The starting design is an antibody Fv modelled against a DUF6455 domain-containing protein from Pleomorphomonadaceae. All structures and binding effects described here are computed, and none has been measured.

Target sequence: MTDRPNIDTAIPHLMGRMASTLGINPAEAFDPATIEAAAERCTHCPDVAACREWLDLAAIRGADRPPELCANHDLFEKAGQIETI

Starting design: VH: DVQLQESGPSLVKPSQTLSLTCSVTGDSITRGYWSWIRKFPGNRLEYMGYVDYSGGTKYNPSLKSRISITRDTSKNQYYLDLNSVTTEDTATYYCANEDFEYWGQGTLVTVSA VL: DIVLTQSPATLSVTPGNSVSLSCRASQSVSTLLHWYQQKSHESPRLLIKYAFIRDSGIPSRFRGRGRGTRFRLSINSVETEDFGMYFCQQLLSVPYTFGGGTKLEIK

Co-folded model of the target and the binder:
């Protein structure tokens, strides 16, 4: 197991909110290149309003899985099956 | 980089309207949410309200009869108007972006006769 | 309004030691909670967004945890630059209220 150093990678706020909602800490779950790719996908997301609406509902009732509308759907769904330290 | 800067008078008389401007560079106020926050003497922070990407607003209910937040997208500025001020409105006023990562430097407004 | 109660009000610590700051919400805010540092005559500095996501440029000695009504900010091996005020803020509903703050001071 490798202890990851502090990574100064910008996480877009909706990406951070999505990850947090799902119980995922990107800095602990992913390497820096994966975080940069995820941030790039989120920065170019075509439907920010739908993302916000889903997150608002999830704050009330919880969520186990990322929404299909999320550009990082596959990444976050896979990470939800991986234990982190 | 996103930068926010508050401007306006530092002294306002009771019963007048406190009016402030937040000038935004590095991002467009037509995206996201744009907030006003104030800090009273004694380190108490109070969220005042926002204007969003469509010009919609939402205010702290404690201020809703006195507060107005507006914007001018052509100048990339948004504004705070707080009417009927009292000495209890003396505070440092901040503008901030949606995720509160970027704040203005703050401007102290004193309400005094 | 959602009330955030921070404790302790003041925390004295010798540099090199670790501390934990508490924020308690009057109702669940899910993970919609930010932590800030504010030094005298400065604007608030975002440290932790959404309960446990460090903002860019924040040292790894700062860690957040919690969900629902109970949140903590840990600072491992406090450095002299860490002294100042710390605030939590909930982002579930307007008004996005702040806690009363914890002053971290040198022992």
């Amino acid at each position: 197991m490798t202890d990851r150093p502090n990574i100064d990678t910008a996480i877009p706020h909706l990406m951070g909110r999505m990850a947090s909602t799902l119980g995922i800490n990107p800095a602990e779950a992913f390497d820096p290149a994966t975080i940069e790719a995820a941030a790039e996908r989120c920065t170019h997301c075509p439907d920010v309003a739908a993302c916000r609406e889903w997150l608002d509902l999830a704050a009330i009732r919880g969520a186990d899985r990322p929404p299909e509308l999320c550009a990082n759907h596959d990444l976050f769904e896979k990470a939800g099956q991986i234990e982190t330290i | 980089d996103v930068q926010l800067q508050e401007s306006g008078p530092s002294l306002v008389k009771p019963s007048q309207t406190l009016s402030l401007t937040c000038s935004v560079t590095g991002d467009s106020i037509t995206r996201g949410y744009w907030s006003w926050i104030r800090k009273f003497p004694g380190n108490r922070l109070e969220y005042m309200g926002y204007v969003d990407y469509s010009g919609g607003t939402k205010y702290n209910p404690s201020l809703k009869s006195r507060i107005s937040i507006t914007r001018d997208t052509s100048k990339n500025q948004y504004y705070l108007d707080l009417n009927s001020v009292t000495t209890e409105d003396t505070a440092t006023y901040y503008c901030a972006n949606e995720d509160f990562e970027y704040w203005g430097q703050g401007t102290l407004v004193t309400v005094s006769a | 309004d959602i009330v955030l109660t921070q404790s302790p009000a003041t925390l004295s610590v010798t540099p090199g030691n670790s501390v934990s700051l508490s924020c308690r919400a009057s109702q669940s805010v899910s993970t919609l909670l930010h932590w800030y540092q504010q030094k005298s005559h400065e604007s608030p500095r975002l440290l932790i967004k959404y309960a446990f996501i460090r903002d860019s440029g924040i040292p790894s000695r700062f860690r957040g945890r919690g969900r629902g009504t109970r949140f903590r900010l840990s600072i491992n091996s406090v450095e002299t630059e860490d002294f100042g005020m710390y605030f939590c803020q909930q982002l579930l509903s307007v008004p996005y209220t702040f806690g009363g703050g914890t002053k971290l001071e040198i022992k």

Numbering runs sequentially along each chain. The binder's heavy and light chain residues carry H: and L:, while target residues have no prefix.

The light chain makes most of the contacts. Its CDR-L2 lies along the target helix bearing H13, G16, R17 and S20, extending to G23 through P26 beyond it. CDR-L1 touches R17, S20 and A59, and framework residues add hydrogen bonds to D8, I11, S20 and T21. The heavy chain meets H13 and R52.

## Mutant 1

In H:E98N + L:K49R, the CDR-H3 glutamate being replaced bonds to H13 and forms a salt bridge with R52, while the framework lysine hydrogen-bonds to the I11 backbone. This mutant is predicted to bind more weakly than the start.

L:R49 keeps the backbone bond and packs on H13, which gains a bond from H:E101 but loses L:Y50. H:N98 makes no lasting contact, so the missing salt bridge is a likely cost.

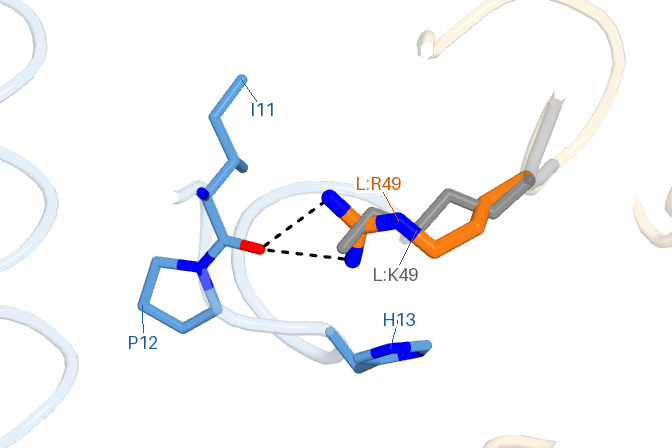
L:K49R beside I11, P12 and H13, with the old side chain gray, the new one orange and target residues blue. Only one of the repeated predictions is pictured each time, with dashes for its possible hydrogen bonds; a bond that most other predictions lack is treated as absent in the text.

## Mutant 2

Consider L:Y50Q + L:R54Y + L:S56N, all in CDR-L2. L:Y50 lies against H13, G16 and R17, L:R54 has no stable contact, and L:S56 hydrogen-bonds to D8. Predicted binding worsens greatly.

No reliable pose emerges. Removing the ring from the helix is a plausible cause, though the changes cannot be separated.

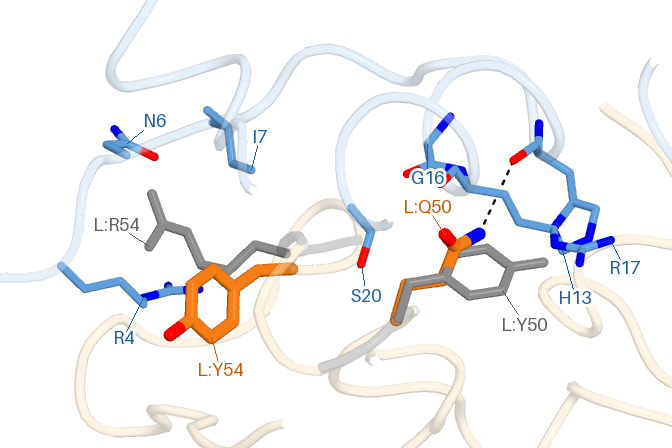
L:Y50Q and L:R54Y with R4, N6, I7, H13, G16, R17 and S20.

## Mutant 3

H:Y33K + L:L32T + L:Y50G replaces the CDR-H1 tyrosine resting on R52, the CDR-L1 leucine on R17 and the tyrosine on the helix. The binder's modelled hold loosens sharply.

Its placement becomes uncertain. Glycine offers no side chain for packing, and lysine would bring positive charge near R52, so either could contribute.

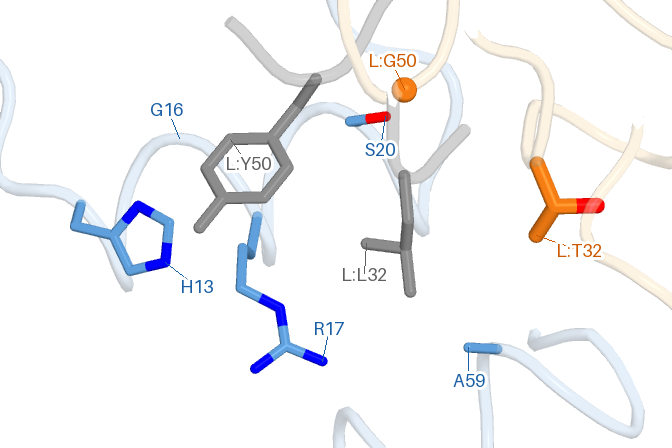
L:Y50G and L:L32T with H13, G16, R17, S20 and A59.

## Mutant 4

H:Y33T + H:Y53F + L:T31F alters the ring on R52, a CDR-H2 tyrosine that grazes R52, and a CDR-L1 threonine bonded to S20. The mutant is expected to bind far more weakly than the start.

There is no dependable pose to inspect. Phenylalanine cannot supply the threonine's hydrogen bond, and shrinking H:Y33 probably uncovers R52.

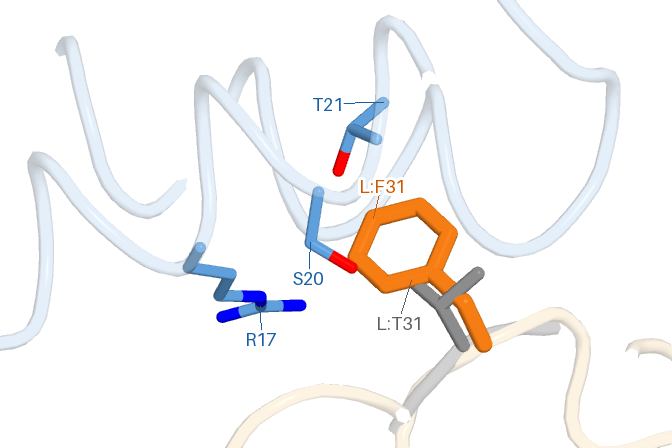
L:T31F laid onto the earlier design's pose, with R17, S20 and T21.

## Mutant 5

Next is H:Y33L + L:D55N, which changes the ring on R52 and a CDR-L2 aspartate with no lasting target contact. Predicted binding worsens.

Neither new residue engages the target steadily. The likely loss is the tyrosine, whose flat face suits an arginine better than a branched leucine does.

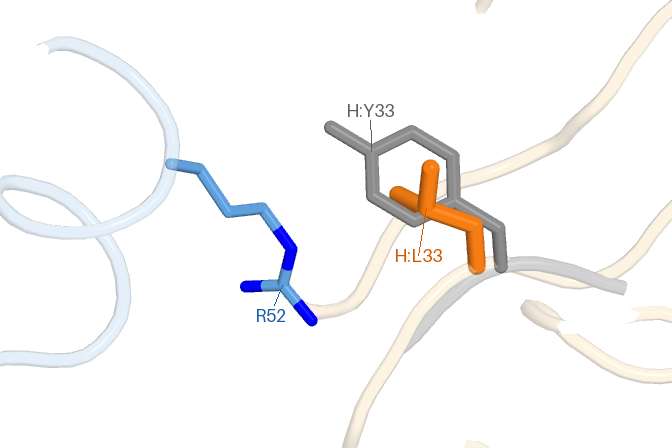
H:Y33L beside R52.

## Mutant 6

H:Y53T + L:L32T + L:F52I changes the light touch on R52, the packing on R17, and the CDR-L2 ring spanning S20, G23, I24 and N25. The computed hold loosens greatly.

The pose shifts. L:I52 retains S20 and N25 but misses G23 and I24, L:T32 only brushes A59, and H:T53 is out of contact. H:Y33 also leaves R52, H:E98 stops packing on H13, and L:Y50 leaves G16. Smaller side chains may fill this site too poorly to keep the binder seated.

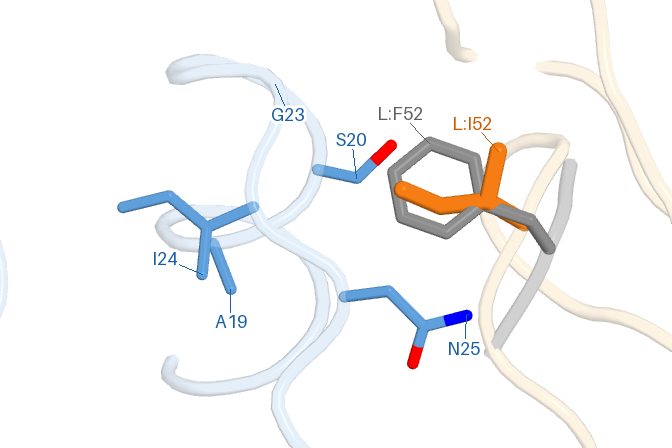
L:F52I with A19, S20, G23, I24 and N25.

## Mutant 7

In H:D99S + L:L32Q + L:K49W, the outgoing CDR-H3 aspartate packs on H13, the leucine packs on R17, and the lysine bonds to the I11 backbone. Binding is predicted to be stronger than at the start, and all three changes carry forward.

L:W49 packs across I11, H13 and G16, and H:S99 stays on H13. L:Q32 and the unchanged L:L92 now meet A59, while L:Y50 loses G16 and L:R67 loses its bond to S20. The broad indole may be worth more than the lysine's hydrogen bond, but its share is not isolated.

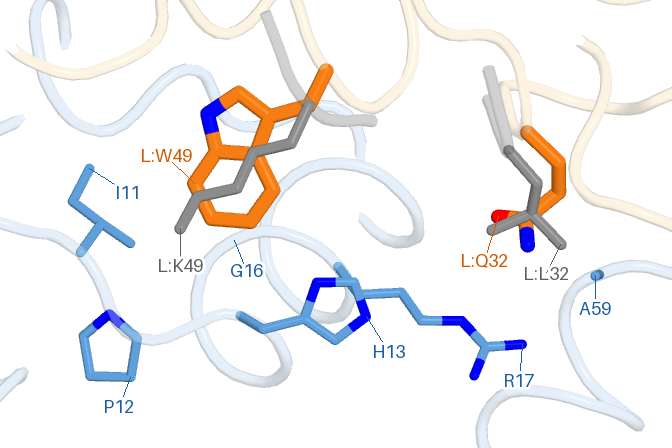
L:K49W and L:L32Q with I11, P12, H13, G16, R17 and A59.

## Mutant 8

Take L:T31N + L:F52S, replacing the threonine bonded to S20 and the ring covering S20 and G23 through N25. Predicted binding falls far below the best design so far.

The binder finds no convincing pose. Serine probably leaves the ring's patch bare, and asparagine may not reproduce the threonine's bonding geometry.

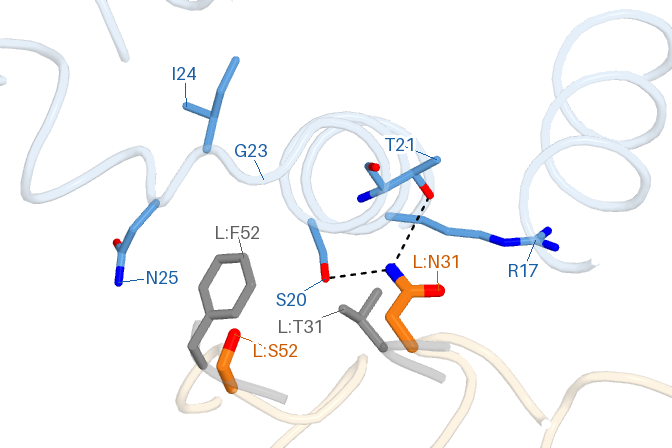
L:F52S and L:T31N with R17, S20, T21, G23, I24 and N25.

## Mutant 9

H:G32Y + L:L92F enlarges a CDR-H1 glycine that skims R52 and a CDR-L3 leucine packed on A59. The modelled hold loosens.

H:Y32 still only skims R52, but L:F92 reaches I60 as well as A59, and H:Y53 now packs on R52. These added contacts do not explain the decline.

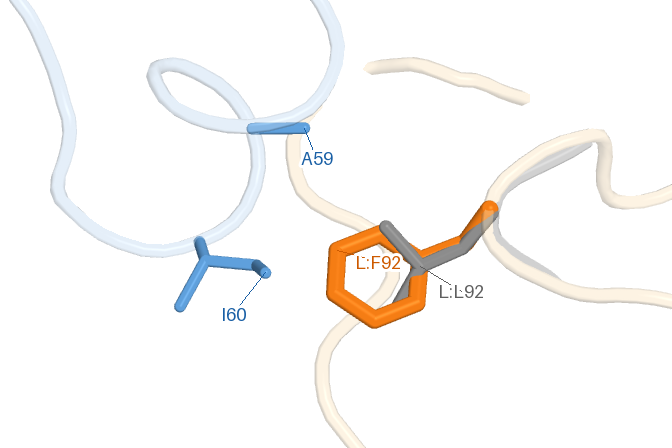
L:L92F beside A59 and I60.

## Mutant 10

L:I53L + L:S56L changes a CDR-L2 isoleucine lying on G16, S20 and P26, and a serine that now only brushes D8. This mutant is expected to bind more strongly than the best design so far, and both changes are kept.

L:L53 rests on G16 and N25, and L:L56 packs on A10, although L:F52 loses its backbone bond to N25. Trading a marginal polar contact for nonpolar packing on alanine may account for the gain.

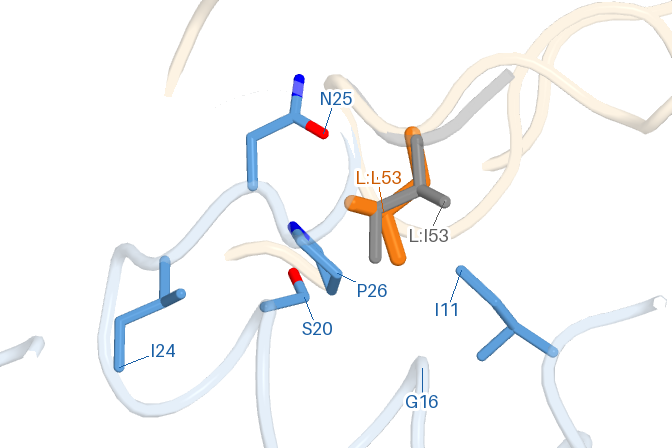
L:I53L with I11, G16, S20, I24, N25 and P26.

## Mutant 11

Consider H:Y53F + H:E98D. The tyrosine grazes A49 and R52, while the glutamate packs on H13 and pairs with R52. Predicted binding is worse than for the best design so far.

H:D98 preserves the salt bridge but no longer reaches H13, and H:F53 has no stable contact. Glutamate's extra carbon may be what lets it serve both target residues.

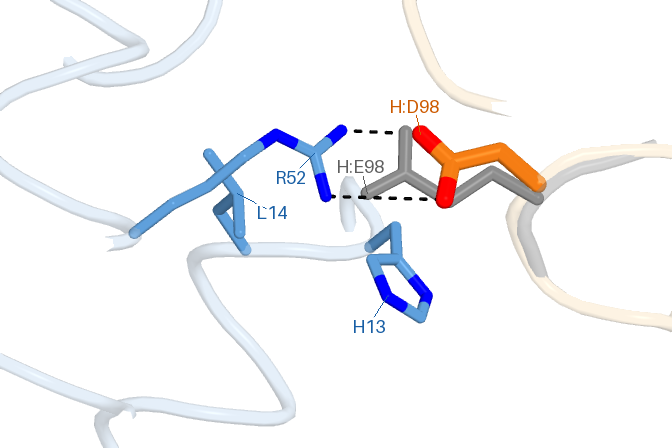
H:E98D with H13, L14 and R52.

## Mutant 12

L:S30L + L:L53P + L:L56N replaces the CDR-L1 serine on A59, the leucine on G16 and N25, and the leucine on A10. The computed hold loosens drastically.

No pose is trustworthy. Proline could distort CDR-L2, and asparagine is a poorer partner for a methyl group, but neither is tested alone.

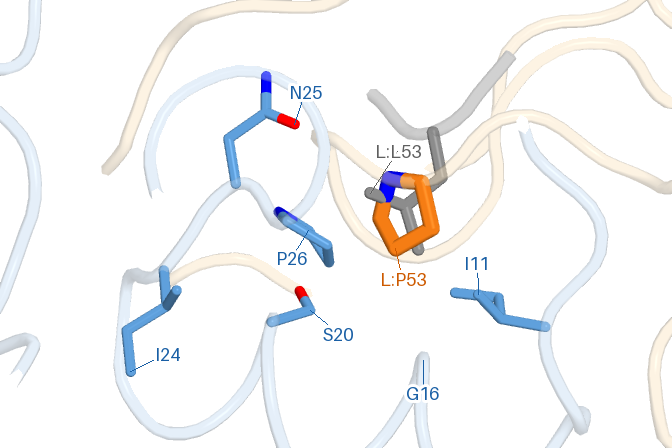
L:L53P with I11, G16, S20, I24, N25 and P26.

## Mutant 13

H:Y53D + L:F52S swaps the tyrosine at the edge of A49 and R52, and the ring over S20 and G23 through N25. Binding is expected to be much weaker than for the best design so far.

H:D53 gains a salt bridge with R52, but L:S52 offers only a backbone bond to N25, and L:L56 leaves A10. The new charge pair apparently cannot repay the lost packing.

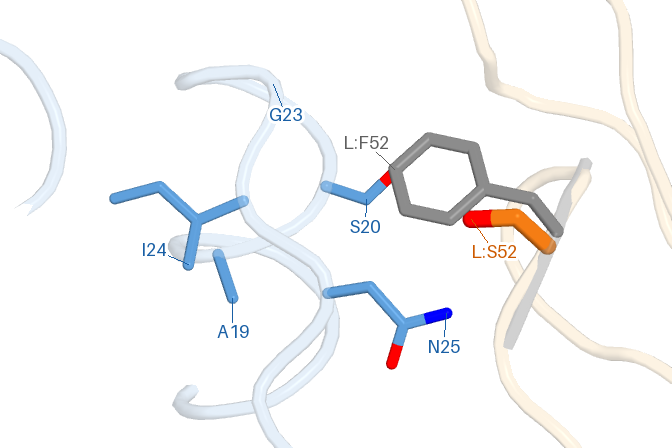
L:F52S with A19, S20, G23, I24 and N25.

## Mutant 14

Now take H:G32P + L:F52T, changing the glycine near R52 and that same CDR-L2 ring. Predicted binding worsens sharply.

The binder cannot be placed with confidence. Threonine, like serine and isoleucine, is probably too small for the patch, and proline may also strain CDR-H1.

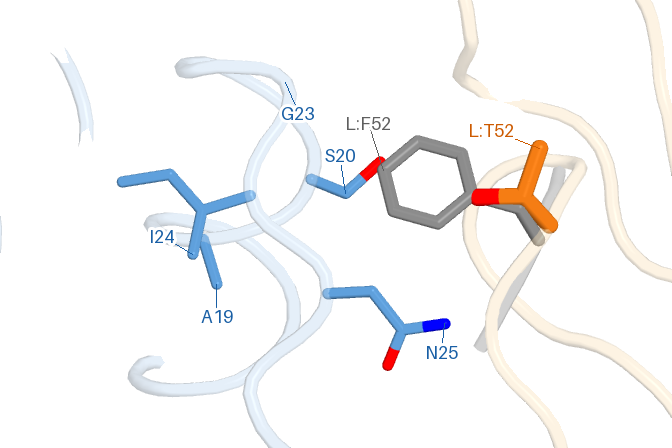
L:F52T laid onto the earlier design's pose, with A19, S20, G23, I24 and N25.

## Mutant 15

L:S30M + L:W49L + L:Y50G replaces the serine on A59, the tryptophan on I11, H13 and G16, and a tyrosine that now bonds to H13 and packs on H13, R17 and S20. The modelled hold loosens greatly.

No credible pose remains, plausibly because both neighbouring rings are stripped from the helix at once.

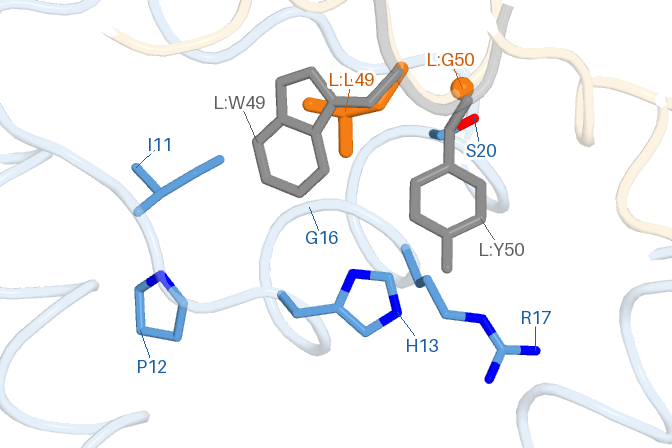
L:Y50G and L:W49L with I11, P12, H13, G16, R17 and S20.

## Mutant 16

L:S30M + L:T31R lengthens the CDR-L1 residues that pack on A59 and bond to S20. The mutant is expected to bind more weakly than the best design so far.

L:M30 merely grazes A59 and G62, L:R31 bonds to the S20 backbone, and L:R54 gains a bond to the P5 backbone. Long, flexible side chains may fit less snugly here than short ones.

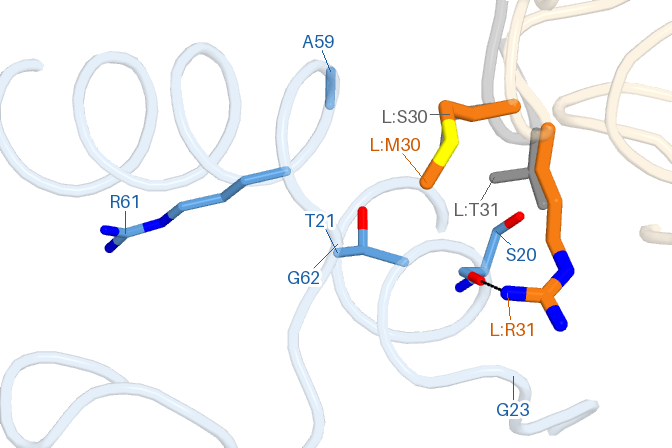
L:T31R and L:S30M with S20, T21, G23, A59, R61 and G62.

## The resulting design

The best overall is mutant 10, carrying H:D99S + L:L32Q + L:K49W + L:I53L + L:S56L. It is predicted to bind better than the start, with a confidently modelled interface.

Final design: VH: DVQLQESGPSLVKPSQTLSLTCSVTGDSITRGYWSWIRKFPGNRLEYMGYVDYSGGTKYNPSLKSRISITRDTSKNQYYLDLNSVTTEDTATYYCANESFEYWGQGTLVTVSA VL: DIVLTQSPATLSVTPGNSVSLSCRASQSVSTQLHWYQQKSHESPRLLIWYAFLRDLGIPSRFRGRGRGTRFRLSINSVETEDFGMYFCQQLLSVPYTFGGGTKLEIK

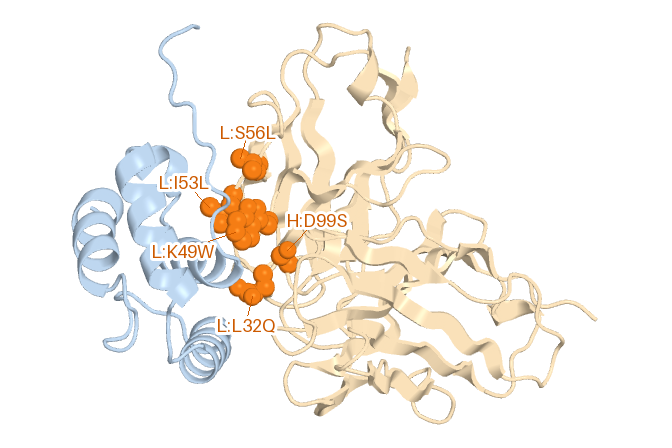
The whole final complex, with the target pale blue, the binder pale orange and side chains that differ from the start as orange spheres.

The predictions favor aromatic cover along the target from I11 to N25: tryptophan at L:49, tyrosine at L:50 and phenylalanine at L:52. Every mutant replacing L:Y50 or L:F52 has much weaker predicted binding, although each includes other changes. Leucines at L:53 and L:56 extend the packing to N25 and A10. Across from R52, the models prefer tyrosine at H:33 and glutamate at H:98, which also reaches H13 alongside H:S99.

In CDR-L1 they favor short polar residues, L:S30 on A59 and L:T31 on S20, with L:Q32 bonding to R17 and sharing A59 with L:L92. They argue against shrinking the key rings, shortening or neutralizing H:E98, and adding bulk at L:30 or L:31. Prolines at H:32 and L:53 are also suspect, and an added salt bridge does not appear to replace lost aromatic packing.